# Shaping an antibody interface against a SinR family protein

The target is a bacterial SinR family protein: MMTTYIVTFEVNDDFKKNQLKEKLKQYSGYCPIHDNCWAVISDQSASQIRDFLSKDLPASERIFVIRSGIEAAWTNPYSTNNSEWLKERL

The starting antibody Fv, numbered sequentially along each chain, is: VH: EVQLVESGGGLVQPGGSLRLSCAASGFTFSNYAMTWVRQAPGKGLEWVSVIYILDDSHYADSVKGRFTISRHNSKNTLFLQMNSLRAEDTAVYYCARAISPYTFHVWGQGTTVTVSS VL: DIQMTQSPSSLSASVGDRVTITCRASQSIYTNLNWYQQKPGKAPKLLIFAADYLHTGAPSRFSGSGSGTDFTLTISSLQPEDFATYYCQQDFTAESRTFGQGTKLEIK

Here is the predicted structure of the unmutated complex.
Amino acid sequence: MMTTYIVTFEVNDDFKKNQLKEKLKQYSGYCPIHDNCWAVISDQSASQIRDFLSKDLPASERIFVIRSGIEAAWTNPYSTNNSEWLKERL
Amino acid sequence: EVQLVESGGGLVQPGGSLRLSCAASGFTFSNYAMTWVRQAPGKGLEWVSVIYILDDSHYADSVKGRFTISRHNSKNTLFLQMNSLRAEDTAVYYCARAISPYTFHVWGQGTTVTVSS
Amino acid sequence: DIQMTQSPSSLSASVGDRVTITCRASQSIYTNLNWYQQKPGKAPKLLIFAADYLHTGAPSRFSGSGSGTDFTLTISSLQPEDFATYYCQQDFTAESRTFGQGTKLEIK
Repeated sequence: MMTTYIVTFEVNDDFKKNQLKEKLKQYSGYCPIHDNCWAVISDQSASQIRDFLSKDLPASERIFVIRSGIEAAWTNPYSTNNSEWLKERL
Repeated sequence: EVQLVESGGGLVQPGGSLRLSCAASGFTFSNYAMTWVRQAPGKGLEWVSVIYILDDSHYADSVKGRFTISRHNSKNTLFLQMNSLRAEDTAVYYCARAISPYTFHVWGQGTTVTVSS
Repeated sequence: DIQMTQSPSSLSASVGDRVTITCRASQSIYTNLNWYQQKPGKAPKLLIFAADYLHTGAPSRFSGSGSGTDFTLTISSLQPEDFATYYCQQDFTAESRTFGQGTKLEIK
């Protein structure tokens, strides 16, 4: 069953942070929320998503993956389509 | 060492069907989204379809309902089933791996599809 | 559907010139913009991903900039091998990966 996950990350090197963002684009749905937070759609577990994303990152970097709940709110989305994506999938 | 090789192109009449294949090697195929991109003679690049690591897919409006992207992970092969072909589908078709910052360029060399009477 | 519009459609420049090509998205795509180079008869090559990150193996004379709707590819000192067509592509949402129409660069 495909569900929405929120992925937050703290990655100190900008190049590696963008490499992580490119990994997120391998999922069938993804939505940038802000520079350190993206939503993705997956039928994998949170730990499987964490393992895929963190495989080549230094152990000092931080990734947190949580299944979305029943309510969400945000300010200043990147675009109207981005906001509509979130309304539909959160 | 990463390699993508398209095959299955050819000449077909309007209304016909054709199945393209893309053989992948040198990377963990199941970890990457894969795309088809086409280029009509003398024209620019046109995105056709994408399939993600969990097999969800999306299509350009121009091919939606006629083309089906699929993959067989155990055989490292991407497919494009093209039905109800039209003259405007005439193009070189490239398979491409979604961008990865860890490896070099991963486009195939293309396979030519010609749709004419 | 996110439309990508490149400008100019073509240009001519001399070796050593600084060349700028622009790409405009029909809506904000944040930094989800890639640049490709294609030479006649060849498959495209990735130059820039995520708006301004140089792909491994791309020459350092290429750089990208921009976010939101307006993006720029710059060649700091044009070389003879830079004769090609350049494409931008968005990958902002999972639902499409549309290209700009291309910019043909001719060397004088």

Every structure and binding effect described here is a computed prediction, not a measurement.

## The heavy chain at target Q26, and light CDR-L3

Heavy I53, in CDR-H2, rests against target Q26 and Y27 and shares a backbone-to-backbone hydrogen bond with Q26. What does heavy I53Q do? This candidate is predicted to bind much more weakly than the starting design, which remains the running best. No reliable pose emerges. Glutamine could offer the same backbone bond, so the likely cost is the loss of isoleucine's compact, nonpolar packing.

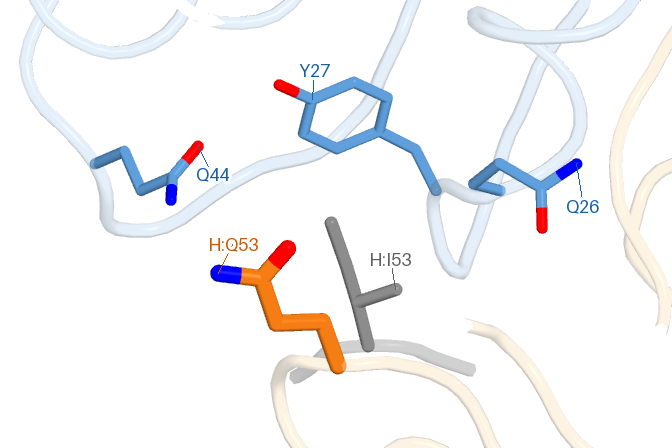
Heavy I53Q is overlaid on the earlier pose near target Q26, Y27 and Q44, with the old side chain gray, the new one orange and target residues blue. These views use one predicted model apiece and draw its polar contacts as dashes; the description keeps to bonds found in a majority of the models.

Light D91, in CDR-L3, forms a salt bridge with target K25, lies near the like-charged target E22, and hydrogen-bonds through its backbone to target Y30. How does light D91E, one carbon longer, compare? The substitution is predicted to diminish binding and is set aside. Its placement is uncertain, but the extra length may carry the charge out of line with K25 or too close to E22.

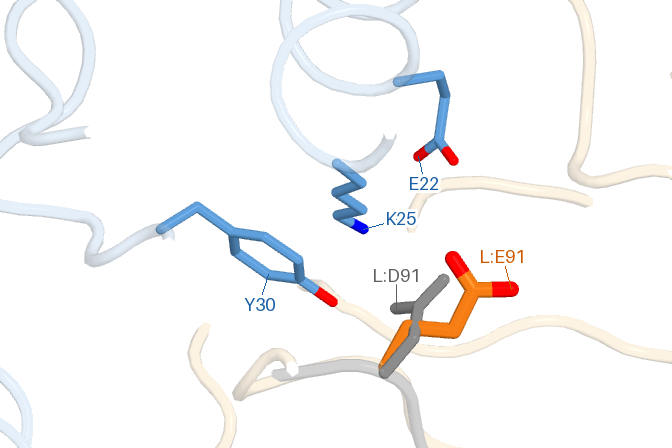
Light D91E is shown with target E22, K25 and Y30.

Heavy A33, in CDR-H1, makes a backbone hydrogen bond to target Q26. What follows from heavy A33Q? A large predicted loss follows, so alanine stays. There is no dependable pose to inspect, though a backbone this close to the target may leave little space for a longer side chain.

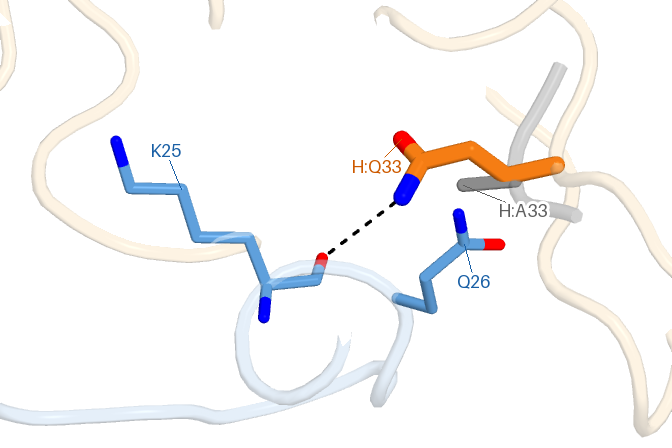
Heavy A33Q is shown with target K25 and Q26.

Light F92, in CDR-L3, lies against target P32, Y78 and N82. What comes of adding a hydroxyl with light F92Y? Predicted binding is essentially unchanged, and the starting design is still the running best. Tyrosine hydrogen-bonds to target S79 and N82 but keeps only N82 as a packing partner. Elsewhere, heavy P101 gains a backbone bond to target Q19, while light Q27 stops packing against target N81. The new polar contacts may simply offset the lost packing.

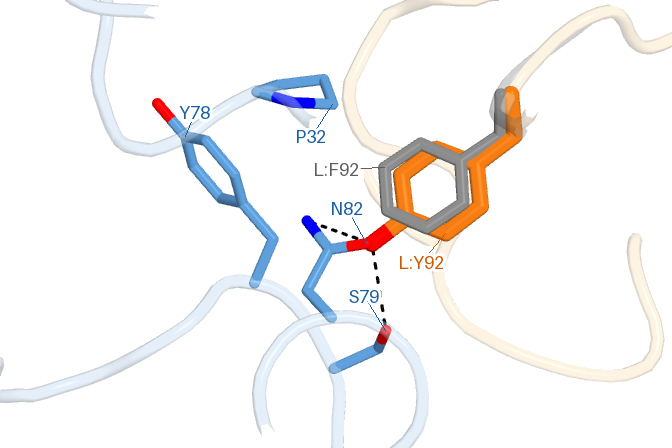
Light F92Y is shown with target P32, Y78, S79 and N82.

## Heavy CDR-H2 and the surface around target S28

Heavy L54 touches target M2 and S42. How does heavy L54N, similar in size but polar, fare? It is predicted to bind more tightly and becomes the running best. Asparagine keeps the M2 contact, leaves S42 and adds a hydrogen bond to target S28. A short amide probably suits this spot because it can pair with the serine, which leucine's side chain cannot do.

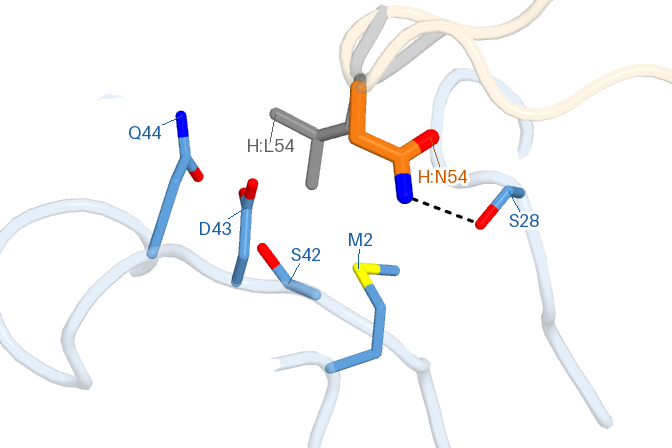
Heavy L54N is shown with target M2, S28, S42, D43 and Q44.

Heavy H58 only grazes target S28. What happens with heavy H58Y? The substitution is predicted to boost binding and joins L54N in the running best. Tyrosine hydrogen-bonds to the backbone of S28, plausibly because it reaches farther than histidine. More distant changes may also contribute: heavy P101 gains a backbone bond to target Q19, and light F49 and A50 settle against target N18.

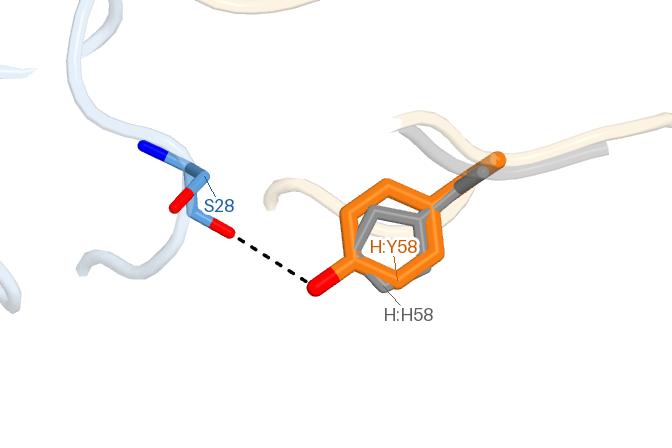
Heavy H58Y is shown with target S28.

Heavy Y52 lies across target Q26, Y27 and S28. What is the effect of exchanging its ring for a branched chain in heavy Y52I? The candidate is predicted to bind far more weakly and is dropped. It cannot be placed on the target with confidence. Isoleucine probably lacks the broad, flat surface that lets tyrosine cover three consecutive residues.

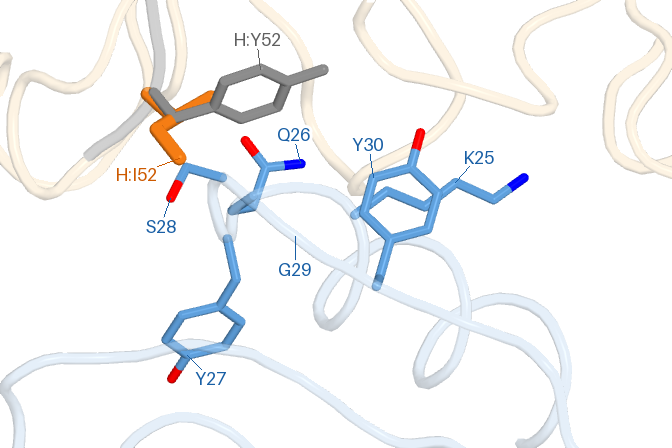
Heavy Y52I is overlaid on the earlier pose beside target K25 through Y30.

Heavy N54 now touches target M2 and hydrogen-bonds to target S28. Where does heavy N54H lead? It leads to a large predicted loss, and asparagine is retained. Histidine touches target M2, S42, D43 and Q44 and hydrogen-bonds to S42 and D43. However, the S28 bond disappears, as does one between light R97 and target Y30. The ring may draw the loop toward a less useful patch, which suggests that where contacts form matters more than how many there are.

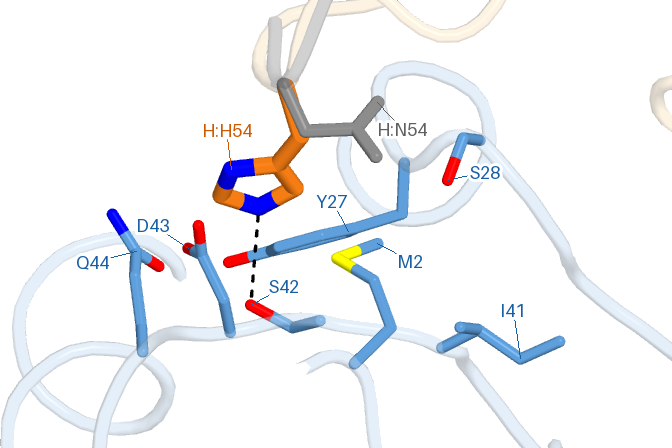
Heavy N54H is shown with target residues including M2, S28, S42, D43 and Q44.

## Heavy-chain positions bordering target Q26

Heavy A98, in CDR-H3, makes only faint contact with target Q26. What does heavy A98P bring? It is predicted to diminish binding sharply, leaving the running best as it is. No trustworthy pose results. Proline restricts the backbone and removes its amide hydrogen, so it may distort the loop that presents heavy I99 and P101.

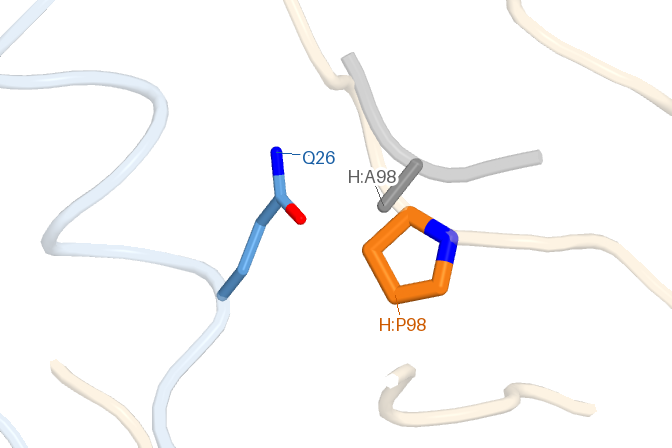
Heavy A98P is shown with target Q26.

Heavy Y32, in CDR-H1, also just brushes target Q26. How does the design respond to heavy Y32N? The result is a predicted gain, and the substitution is carried forward with L54N and H58Y. Asparagine still hardly meets Q26. Heavy I99 gains packing against target K25 but loses its backbone bond to Q26, and hydrogen bonds from light Q27 to target N81 and from light R97 to the K25 backbone also vanish. These contacts do not readily explain the gain.

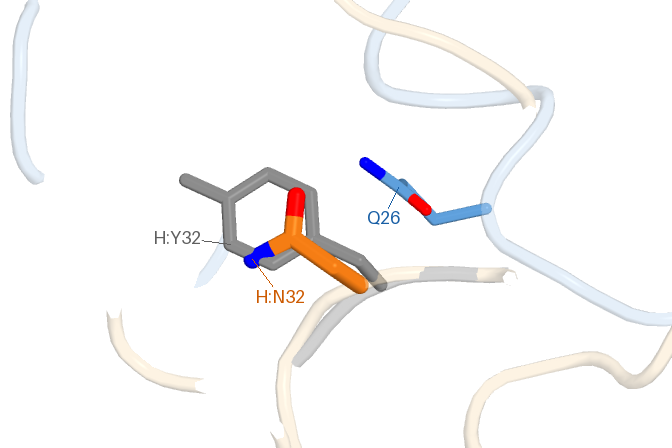
Heavy Y32N is shown with target Q26.

## The light-chain loops, from target N18 to Y78

Light Y30, in CDR-L1, sits against target P32 and Y78 and hydrogen-bonds to target D35 and Y78. What happens when light Y30S puts a hydroxyl on a much shorter side chain? This candidate is predicted to bind much more weakly than the running best and is not kept. Serine retains only packing with Y78, although light Q27 regains target N81 and light E95 forms a salt bridge with target R89. The ring probably both covers P32 and holds the hydroxyl within reach of D35.

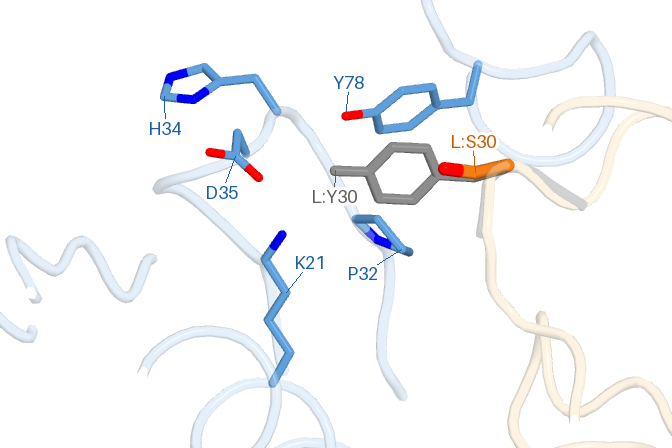
Light Y30S is shown with target K21, P32, H34, D35 and Y78.

Nearby, light S28 hydrogen-bonds to the backbone of target Y78. How does the longer polar side chain of light S28Q perform? The predicted loss is large, so serine stays. Glutamine finds no lasting target contact, and light Y30 shifts its hydrogen bond with Y78 onto that residue's backbone. Serine's short reach seems to match a gap that glutamine overshoots.

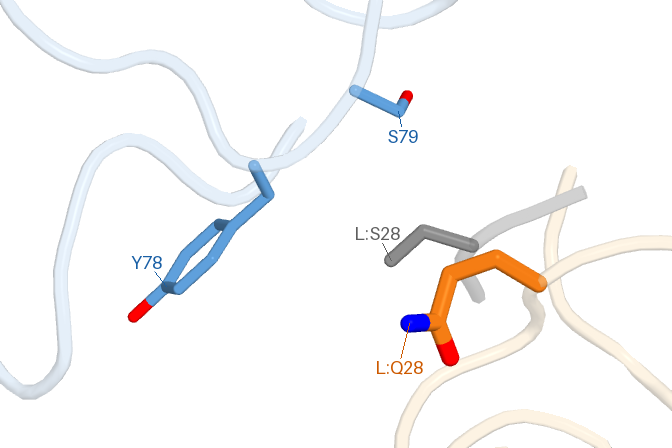
Light S28Q is shown with target Y78 and S79.

Light Y30 still engages target P32, D35 and Y78 in the running best. What does light Y30P do there? It is predicted to diminish binding, and tyrosine is kept. Like serine, proline touches only Y78, consistent with a need for tyrosine's reach and hydrogen bonding. The contacts do not show why proline costs less than serine.

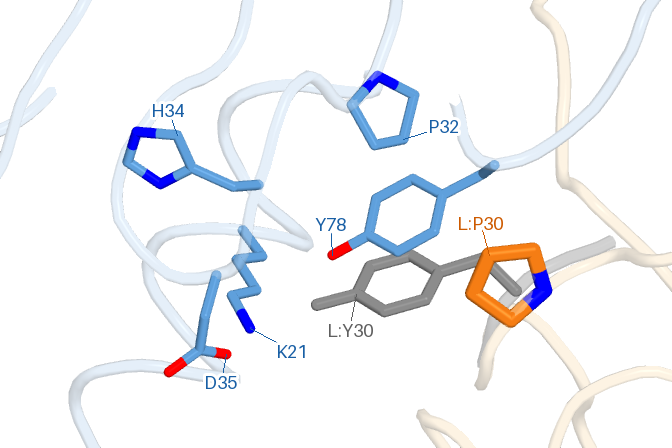
Light Y30P is shown with target K21, P32, H34, D35 and Y78.

Light D91 pairs with target K25 and makes a backbone bond to target Y30, but also sits near the negative charge of target E22. What is the balance when light D91Y replaces the acid with a neutral ring? The candidate is predicted to bind far more weakly and is discarded. Its pose is unresolved. Taken with D91E, this suggests that a short acid facing K25 is worth any repulsion from E22, though tyrosine's bulk may also hurt.

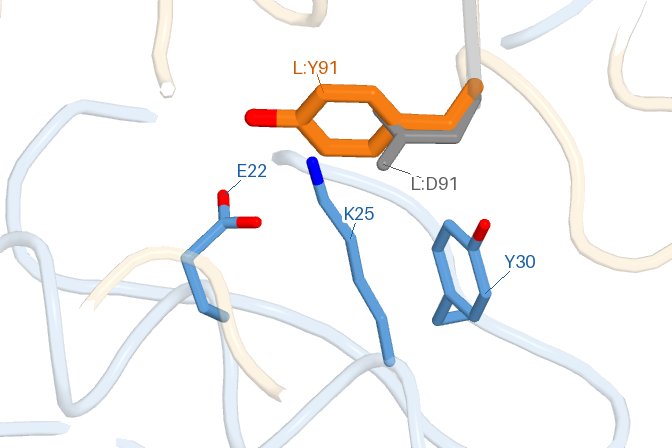
Light D91Y is overlaid on the earlier pose near target E22, K25 and Y30.

Light T93, in CDR-L3, hydrogen-bonds through its backbone to target Y30. What comes of removing a methyl group with light T93S? A large predicted loss results, and threonine remains. The backbone bond survives. Elsewhere, the hydrogen bonds lost with heavy Y32N return, while packing is lost between heavy I99 and target K25, light F49 and target Q19, and light Y53 and target D14. The local contact offers no explanation, but threonine's branch may help set the loop's shape.

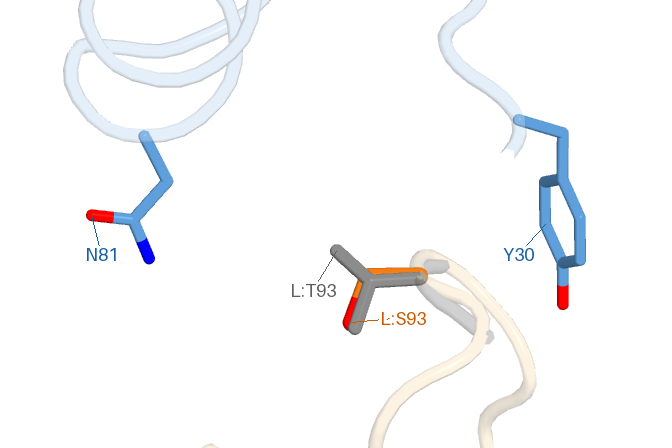
Light T93S is shown with target Y30 and N81.

Light A50, in CDR-L2, lightly touches target N18 and E22. How does the larger side chain of light A50Y fare? It is predicted to diminish binding greatly and is not adopted. Tyrosine contacts target N18, K21, E22 and K25 and hydrogen-bonds to E22, including its backbone. Meanwhile, light F49 loses target F15 and Q19, and heavy I99 loses K25. The ring may act as a wedge that lifts its neighbours off the target helix.

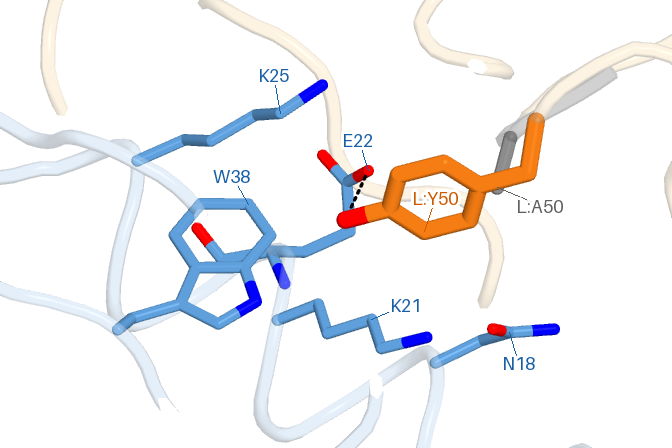
Light A50Y is shown with target N18, K21, E22, K25 and W38.

In the running best, light F92 rests on target P32, S79 and N82. What does the bigger ring of light F92W change? The candidate is predicted to bind more weakly, so phenylalanine stays. Tryptophan touches P32 and N82 and exchanges S79 for target Y78, while light Q27 regains its hydrogen bond to target N81. Nothing here clearly accounts for the loss, although the site may accommodate a single ring more comfortably than a fused pair.

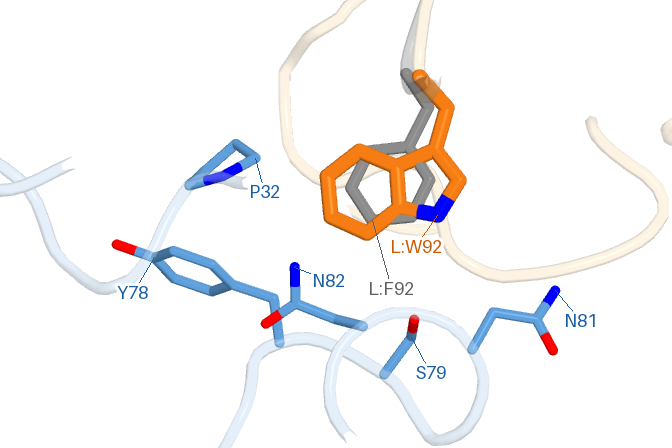
Light F92W is shown with target P32, Y78, S79, N81 and N82.

## The interface as a whole

The best design overall carries heavy Y32N, L54N and H58Y with an unchanged light chain. It is predicted to bind much more tightly than the starting design, and its interface is modelled with confidence.

Its sequence is: VH: EVQLVESGGGLVQPGGSLRLSCAASGFTFSNNAMTWVRQAPGKGLEWVSVIYINDDSYYADSVKGRFTISRHNSKNTLFLQMNSLRAEDTAVYYCARAISPYTFHVWGQGTTVTVSS VL: DIQMTQSPSSLSASVGDRVTITCRASQSIYTNLNWYQQKPGKAPKLLIFAADYLHTGAPSRFSGSGSGTDFTLTISSLQPEDFATYYCQQDFTAESRTFGQGTKLEIK

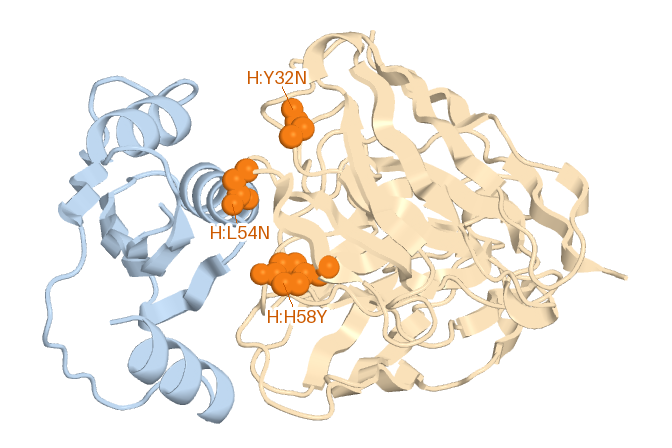
The final complex is shown with the target pale blue, the binder pale orange and the side chains that differ from the start as orange spheres.

Along target Q26 to S28, the predictions favor an aromatic ring at heavy 52 and nonpolar isoleucine at heavy 53, supported by hydrogen bonds to S28 from asparagine at heavy 54 and tyrosine at heavy 58. They also prefer asparagine to tyrosine at heavy 32, for reasons that remain unclear.

On the light chain, they favor a short acid at 91 facing target K25, a tyrosine at 30 spanning target P32, D35 and Y78, and a small hydrogen-bonding serine at 28. Light 92 does about equally well with phenylalanine or tyrosine, while light 93 does much better with threonine than serine.

The predictions argue against enlarging the alanines at heavy 33 and light 50, putting proline at heavy 98, removing the rings at heavy 52 and light 30, or introducing histidine at heavy 54 or tryptophan at light 92. They favor side chains sized to reach a particular partner while leaving the neighbouring packing in place.